Mutating an antibody Fv against CutA

The target was the bacterial divalent-cation tolerance protein CutA. The site considered here spanned helices, strands and the loops between them.

Target sequence: MRFVVFITVPDEETGVKIARWLVEKKLAACINIIPISKSVYIWKGKVEEHPEFLLVVKTKEKVFDMLKEEVEKIHPYTVPEIIGFEIKKSAEKYANWWDEIIPD

Starting Fv: VH: EVQLVESGGGLVQPGGSLRLSCAASGFTIGDDYMHWVRQAPGKGLEWVARIDPEEGTTRYADSVKGRFTISADTSKNTAYLQMNSLRAEDTAVYYCARVDTSPPGSPHTFDYWGQGTLVTVSS VL: DIQMTQSPSSLSASVGDRVTITCRASQDDPAPDELQLAWYQQKPGKAPKLLIYWKNRLQSGVPSRFSGSGSGTDFTLTISSLQPEDFATYYCQQRWGDSWTFGQGTKVEIK

Numbering ran sequentially along each chain rather than by an antibody scheme. Antibody residues are marked heavy or light, and unmarked residues belong to CutA. All structures and binding changes were computed from predicted interfaces, not measured.

The first candidate combined heavy T101->K, S106->A and H108->N in CDR-H3, and predicted binding was essentially unchanged. Neither it nor the starting design could be placed reliably on CutA, so contacts offered no explanation. The starting design was kept.

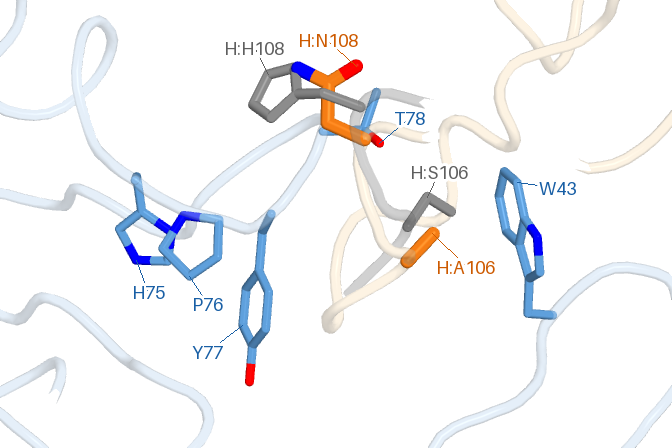
Heavy H108->N and S106->A near W43 and H75 to T78, with old side chains gray, new ones orange and target residues blue. Only one of the repeated predictions is pictured each time, with dashes for its possible hydrogen bonds; the description keeps to bonds found in a majority of the models.

Heavy D100->E, which lengthened an acidic CDR-H3 side chain, made no appreciable difference to predicted binding. The pose remained uncertain, and the mutation was dropped.

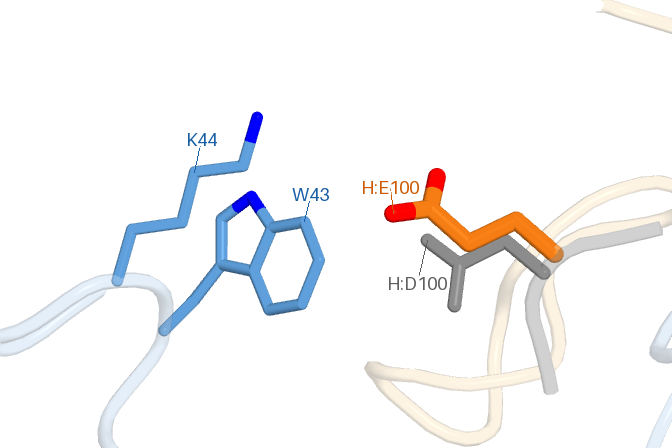
Heavy D100->E beside W43 and K44.

Heavy P107->L with H108->D was predicted to impair binding. The pair removed a rigid proline and added an acid to CDR-H3, but without a dependable pose neither could be blamed.

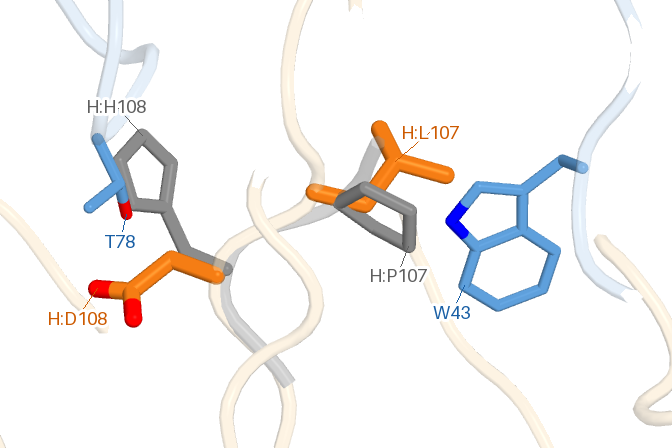
Heavy H108->D and P107->L near W43 and T78, with the old binder laid onto the new pose.

With heavy P103->Y, the Fv was expected to bind about as well as the start. The aromatic ring did not settle its placement and was not retained.

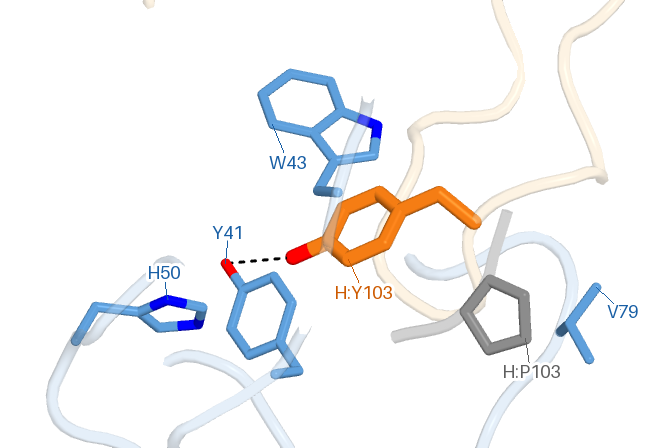
Heavy P103->Y with Y41, W43, H50 and V79.

Heavy G105->R was predicted to improve binding. A credible pose emerged, in which this CDR-H3 arginine formed a salt bridge with E52, hydrogen-bonded to Y41 and Y77, and lay against both tyrosines and H50. A long, positively charged side chain suits an aromatic patch bordered by an acid, and it probably supplied an anchor that glycine could not. This became the best design so far.

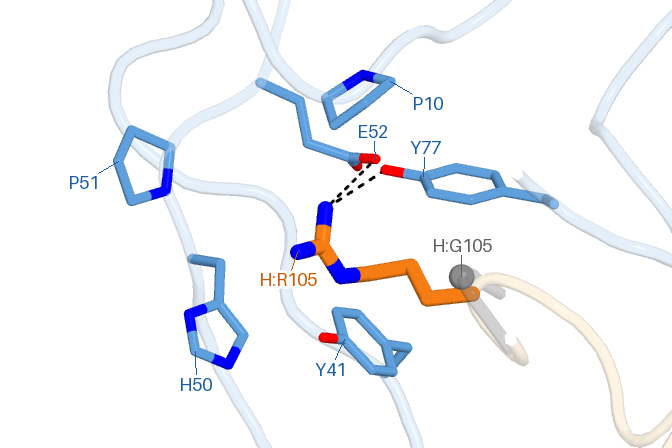
Heavy G105->R among Y41, H50, E52 and Y77.

When heavy P103->G and H108->N were joined by light L35->I, the modelled interface deteriorated sharply. Beforehand, heavy P103 had rested on V79, heavy H108 had hydrogen-bonded to the backbone of H75 and Y77, and light L35 had contacted P10, T14 and P76. Afterwards the pose was too uncertain to trace the damage to any one mutation.

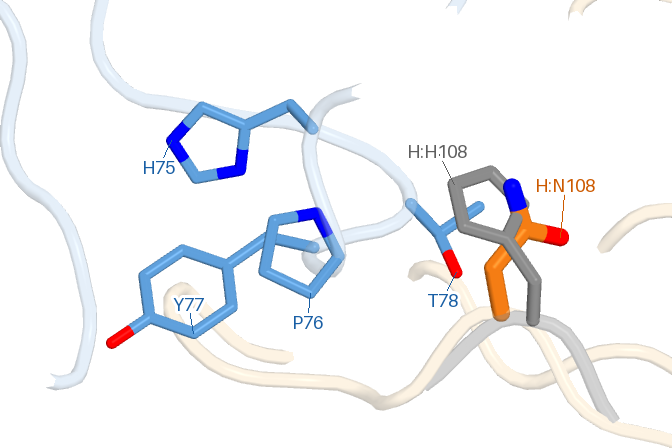
Heavy H108->N alongside H75, P76, Y77 and T78.

Light P30->S, L35->F and Q36->R, all in CDR-L1, gave a candidate expected to be a weaker binder. Serine only grazed W21, where proline had packed. Phenylalanine kept P10 and P76 but exchanged T14 for D11, and arginine lost glutamine's hydrogen bond to the I74 backbone. A looser hold on W21 and I74 was a plausible cause.

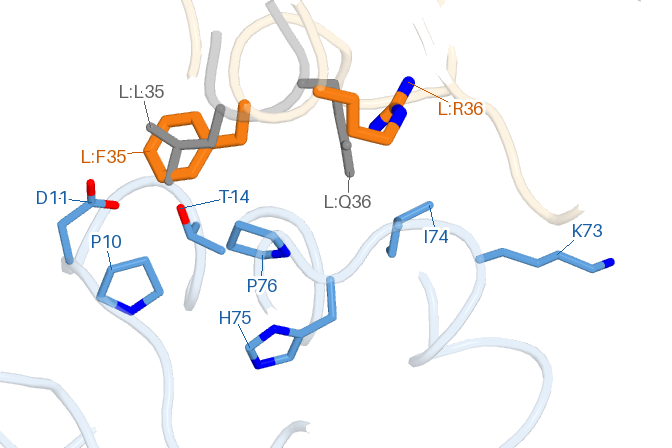
Light L35->F and Q36->R near P10, D11, T14, I74 and P76.

Heavy P103->A and H108->Q with light P30->F were predicted to impair binding. Alanine contacted W43 instead of V79, and glutamine kept the backbone hydrogen bond to Y77 but not to H75. Phenylalanine reached I74 as well as W21. Nearby, heavy P104 shifted from Y41 to V79, and heavy R105 lost its Y41 hydrogen bond and H50 contact, suggesting that a disturbed anchor outweighed the gains.

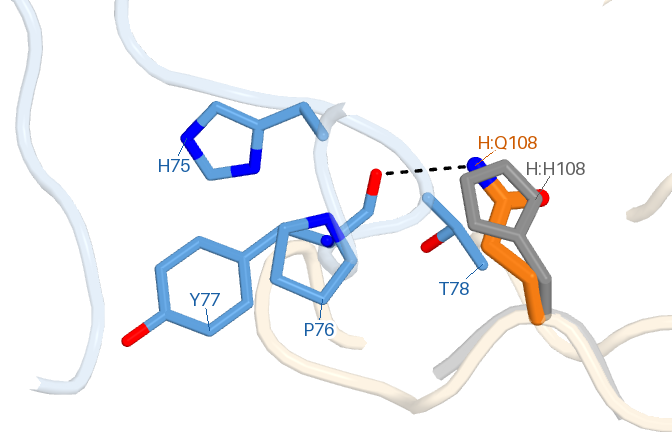
Heavy H108->Q beside the H75 to T78 segment.

The next candidate paired heavy H108->N with light Q36->N, and the modelled interface improved. Heavy N108 held the H75 backbone and touched T78, a smaller footprint than histidine's. Light N36 preserved the hydrogen bond to the I74 backbone and added contact with P76, which light W54 gave up. Light D33 also engaged T14 and K17. The shorter light-chain amide may have seated CDR-L1 better, though neither mutation was tested alone. Both joined heavy R105 in the best design so far.

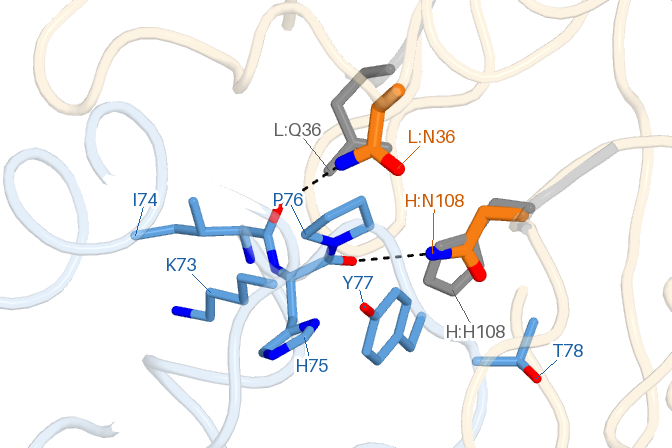
Heavy H108->N and light Q36->N along K73 to T78.

Light D29->F with L35->W was expected to make a much weaker binder. The aspartate had brushed W21, whereas phenylalanine found no lasting partner. Tryptophan kept leucine's P10 and P76 contacts and added hydrogen bonds to D11 and T14, but light D33 lost packing against T14 and I74, as did heavy R105 against E52. The added bulk may have displaced useful neighbours despite the new bonds.

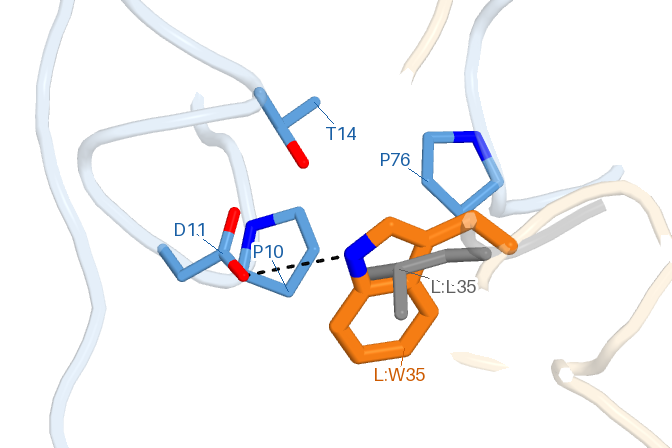
Light L35->W with P10, D11, T14 and P76.

Heavy S102->N, P103->N and R105->A together impaired predicted binding. The backbone hydrogen bond from heavy S102 to W43 disappeared, and heavy N103 lay against Y41 and W43 instead of V79. Alanine retained only the Y77 contact from arginine's network, and heavy D100 lost its salt bridge to K44. Losing the charge pairs with E52 and K44 probably contributed.

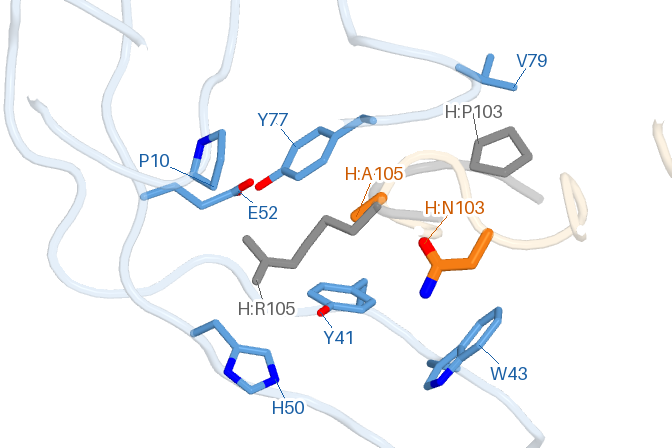
Heavy R105->A and P103->N near Y41, W43, E52, Y77 and V79.

Heavy D32->Y and T101->A with light W96->Y produced a candidate expected to be a stronger binder. In CDR-H1, heavy Y32 hydrogen-bonded to K44, where aspartate had made no stable contact. In CDR-L3, light Y96 settled against K73 and I74, while tryptophan had only skimmed K73. Alanine gave up most of threonine's contact with T78, but heavy Y33 now touched that residue and the backbones of heavy S106 and P107 hydrogen-bonded to it, perhaps because there was more room. The credit could not be divided, and all three mutations were carried forward.

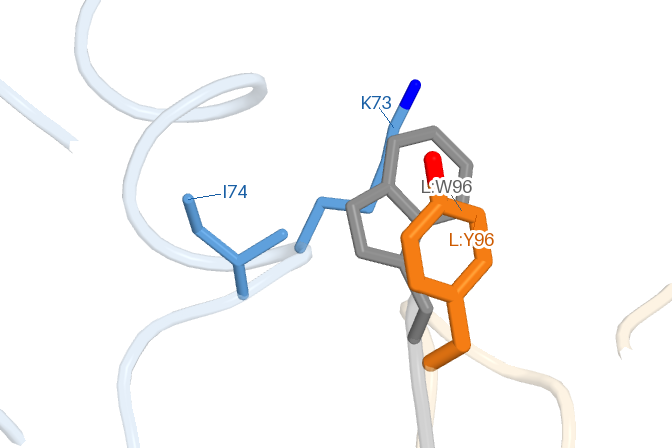
Light W96->Y next to K73 and I74.

Heavy D100->I and R105->H with light Y96->F were predicted to impair binding severely. Isoleucine touched W43 but could not replace the salt bridge to K44. Histidine hydrogen-bonded to E52 without arginine's salt bridge or its bonds to Y41, H50 and Y77. Phenylalanine made only faint contact with K73 and I74, and the newly gained backbone bonds to T78 vanished. Neutral side chains again seemed poor substitutes for the charged ones.

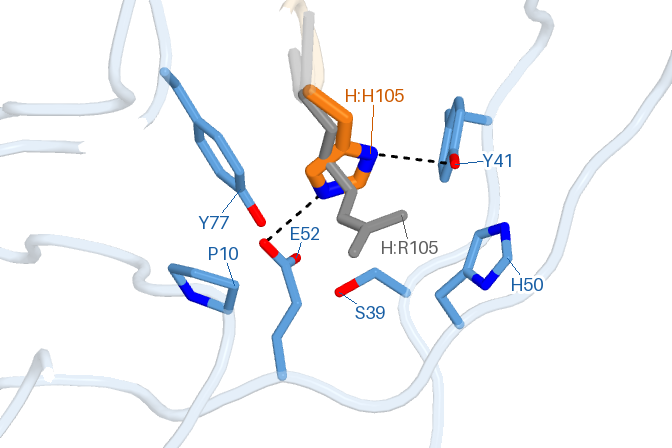
Heavy R105->H among Y41, H50, E52 and Y77.

After heavy R105->Y and N108->V plus light D33->I, the modelled interface deteriorated. Tyrosine covered the same patch as arginine and hydrogen-bonded to E52, but offered no positive charge. Valine made a backbone bond to P76 in place of asparagine's bonds to H75, Y77 and T78. Isoleucine lost aspartate's hold on T14, K17 and I74. Packing apparently did not compensate for the missing polar interactions.

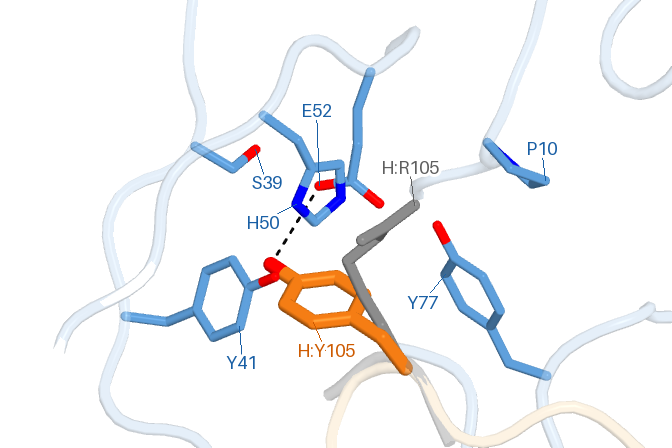
Heavy R105->Y with Y41, H50, E52 and Y77.

Heavy P103->G, this time alone, was expected to weaken binding. Proline had rested against V79, while glycine scarcely reached V79 or W43. Despite new hydrogen bonds nearby, heavy R105 lost its bond to Y41, and heavy N108 lost those to the H75 and Y77 backbone. Glycine's flexibility may have loosened CDR-H3. Tyrosine had been tolerated here, but only before a reliable pose existed.

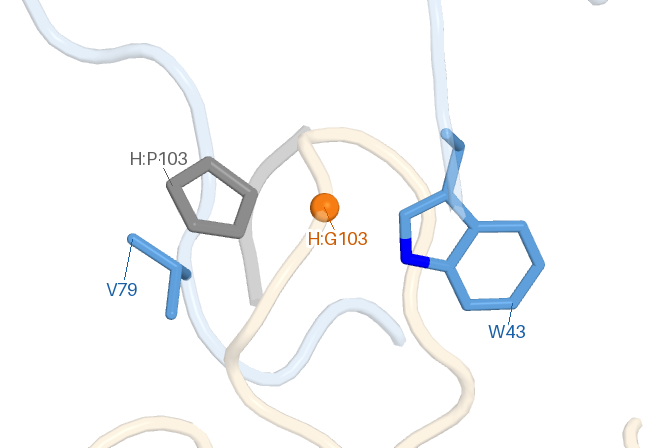
Heavy P103->G near W43 and V79.

Light D33->Q left predicted binding about level with the best design so far. Glutamine kept I74 but lost T14 and K17, while light A31 and P32 picked up W21 and K17, and heavy N108 rearranged its hydrogen bonds. Neighbouring residues may have compensated, so the aspartate's bond to T14 appeared dispensable. The mutation was not kept.

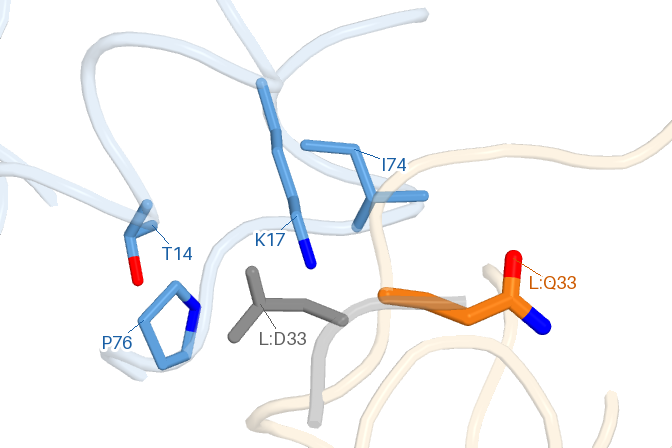
Light D33->Q with T14, K17, I74 and P76.

With heavy A101->M, R105->M and P107->K, the modelled interface deteriorated greatly. Heavy M101 made fuller contact with T78 than alanine had, and lysine preserved proline's backbone bond to that residue. Heavy M105 lay against Y41, E52 and Y77 without a salt bridge or hydrogen bonds. Heavy N108 also lost bonds, but the same losses had been tolerated in the previous candidate, making the missing arginine a likelier, though unisolated, cause.

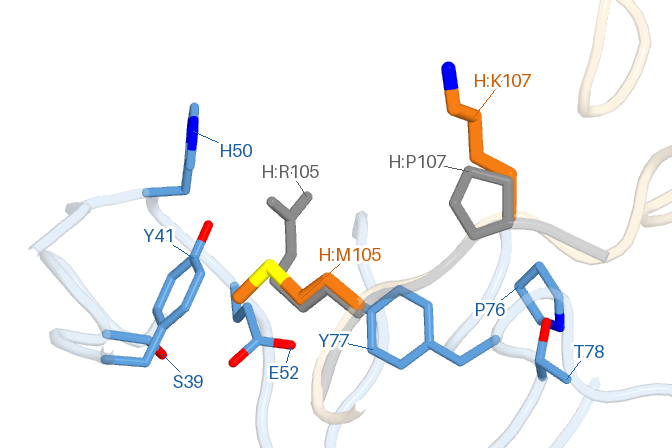
Heavy R105->M and P107->K near Y41, H50, E52, Y77 and T78.

The best design overall carried heavy D32->Y, T101->A, G105->R and H108->N with light Q36->N and W96->Y. It was expected to be a far stronger binder than the start, although confidence in its modelled interface was only moderate.

Final Fv: VH: EVQLVESGGGLVQPGGSLRLSCAASGFTIGDYYMHWVRQAPGKGLEWVARIDPEEGTTRYADSVKGRFTISADTSKNTAYLQMNSLRAEDTAVYYCARVDASPPRSPNTFDYWGQGTLVTVSS VL: DIQMTQSPSSLSASVGDRVTITCRASQDDPAPDELNLAWYQQKPGKAPKLLIYWKNRLQSGVPSRFSGSGSGTDFTLTISSLQPEDFATYYCQQRYGDSWTFGQGTKVEIK

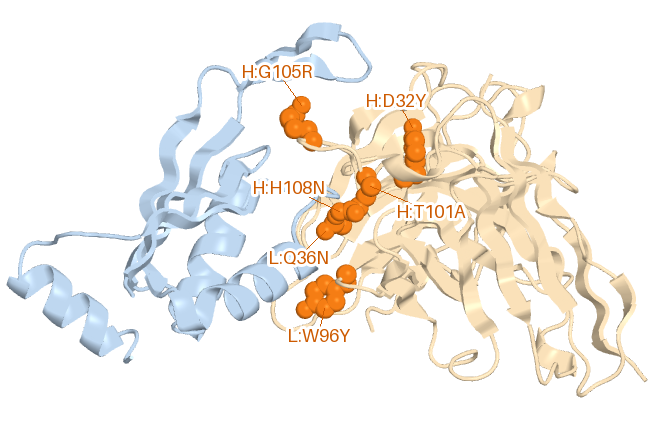
The final complex, with CutA pale blue, the Fv pale orange and side chains that differ from the start as orange spheres.

The predictions most clearly favored arginine at heavy 105, pairing with E52 while packing and hydrogen-bonding among Y41, H50 and Y77. It was the only gain isolated by a single mutation, and every candidate that replaced it fared worse, always alongside other changes. Around it, the favored CDR-H3 had an acid at heavy 100 facing K44, proline at heavy 103 against V79, a small residue at heavy 101, and asparagine at heavy 108 bonding to the H75 to T78 loop. Tyrosine at heavy 32 added a hydrogen bond to K44.

On the light chain, the predictions favored moderately sized nonpolar residues, with light P30 against W21 and light L35 against P10 and P76. Light N36 and R95 supplied hydrogen bonds to the backbone from E72 to H75, and light Y96 covered K73 and I74. Most of these preferences rested on grouped mutations or modelled contacts alone. The changes to avoid were glycine at heavy 103, combinations that removed the charges facing E52 and K44, and large aromatics placed together at light 29 and 35.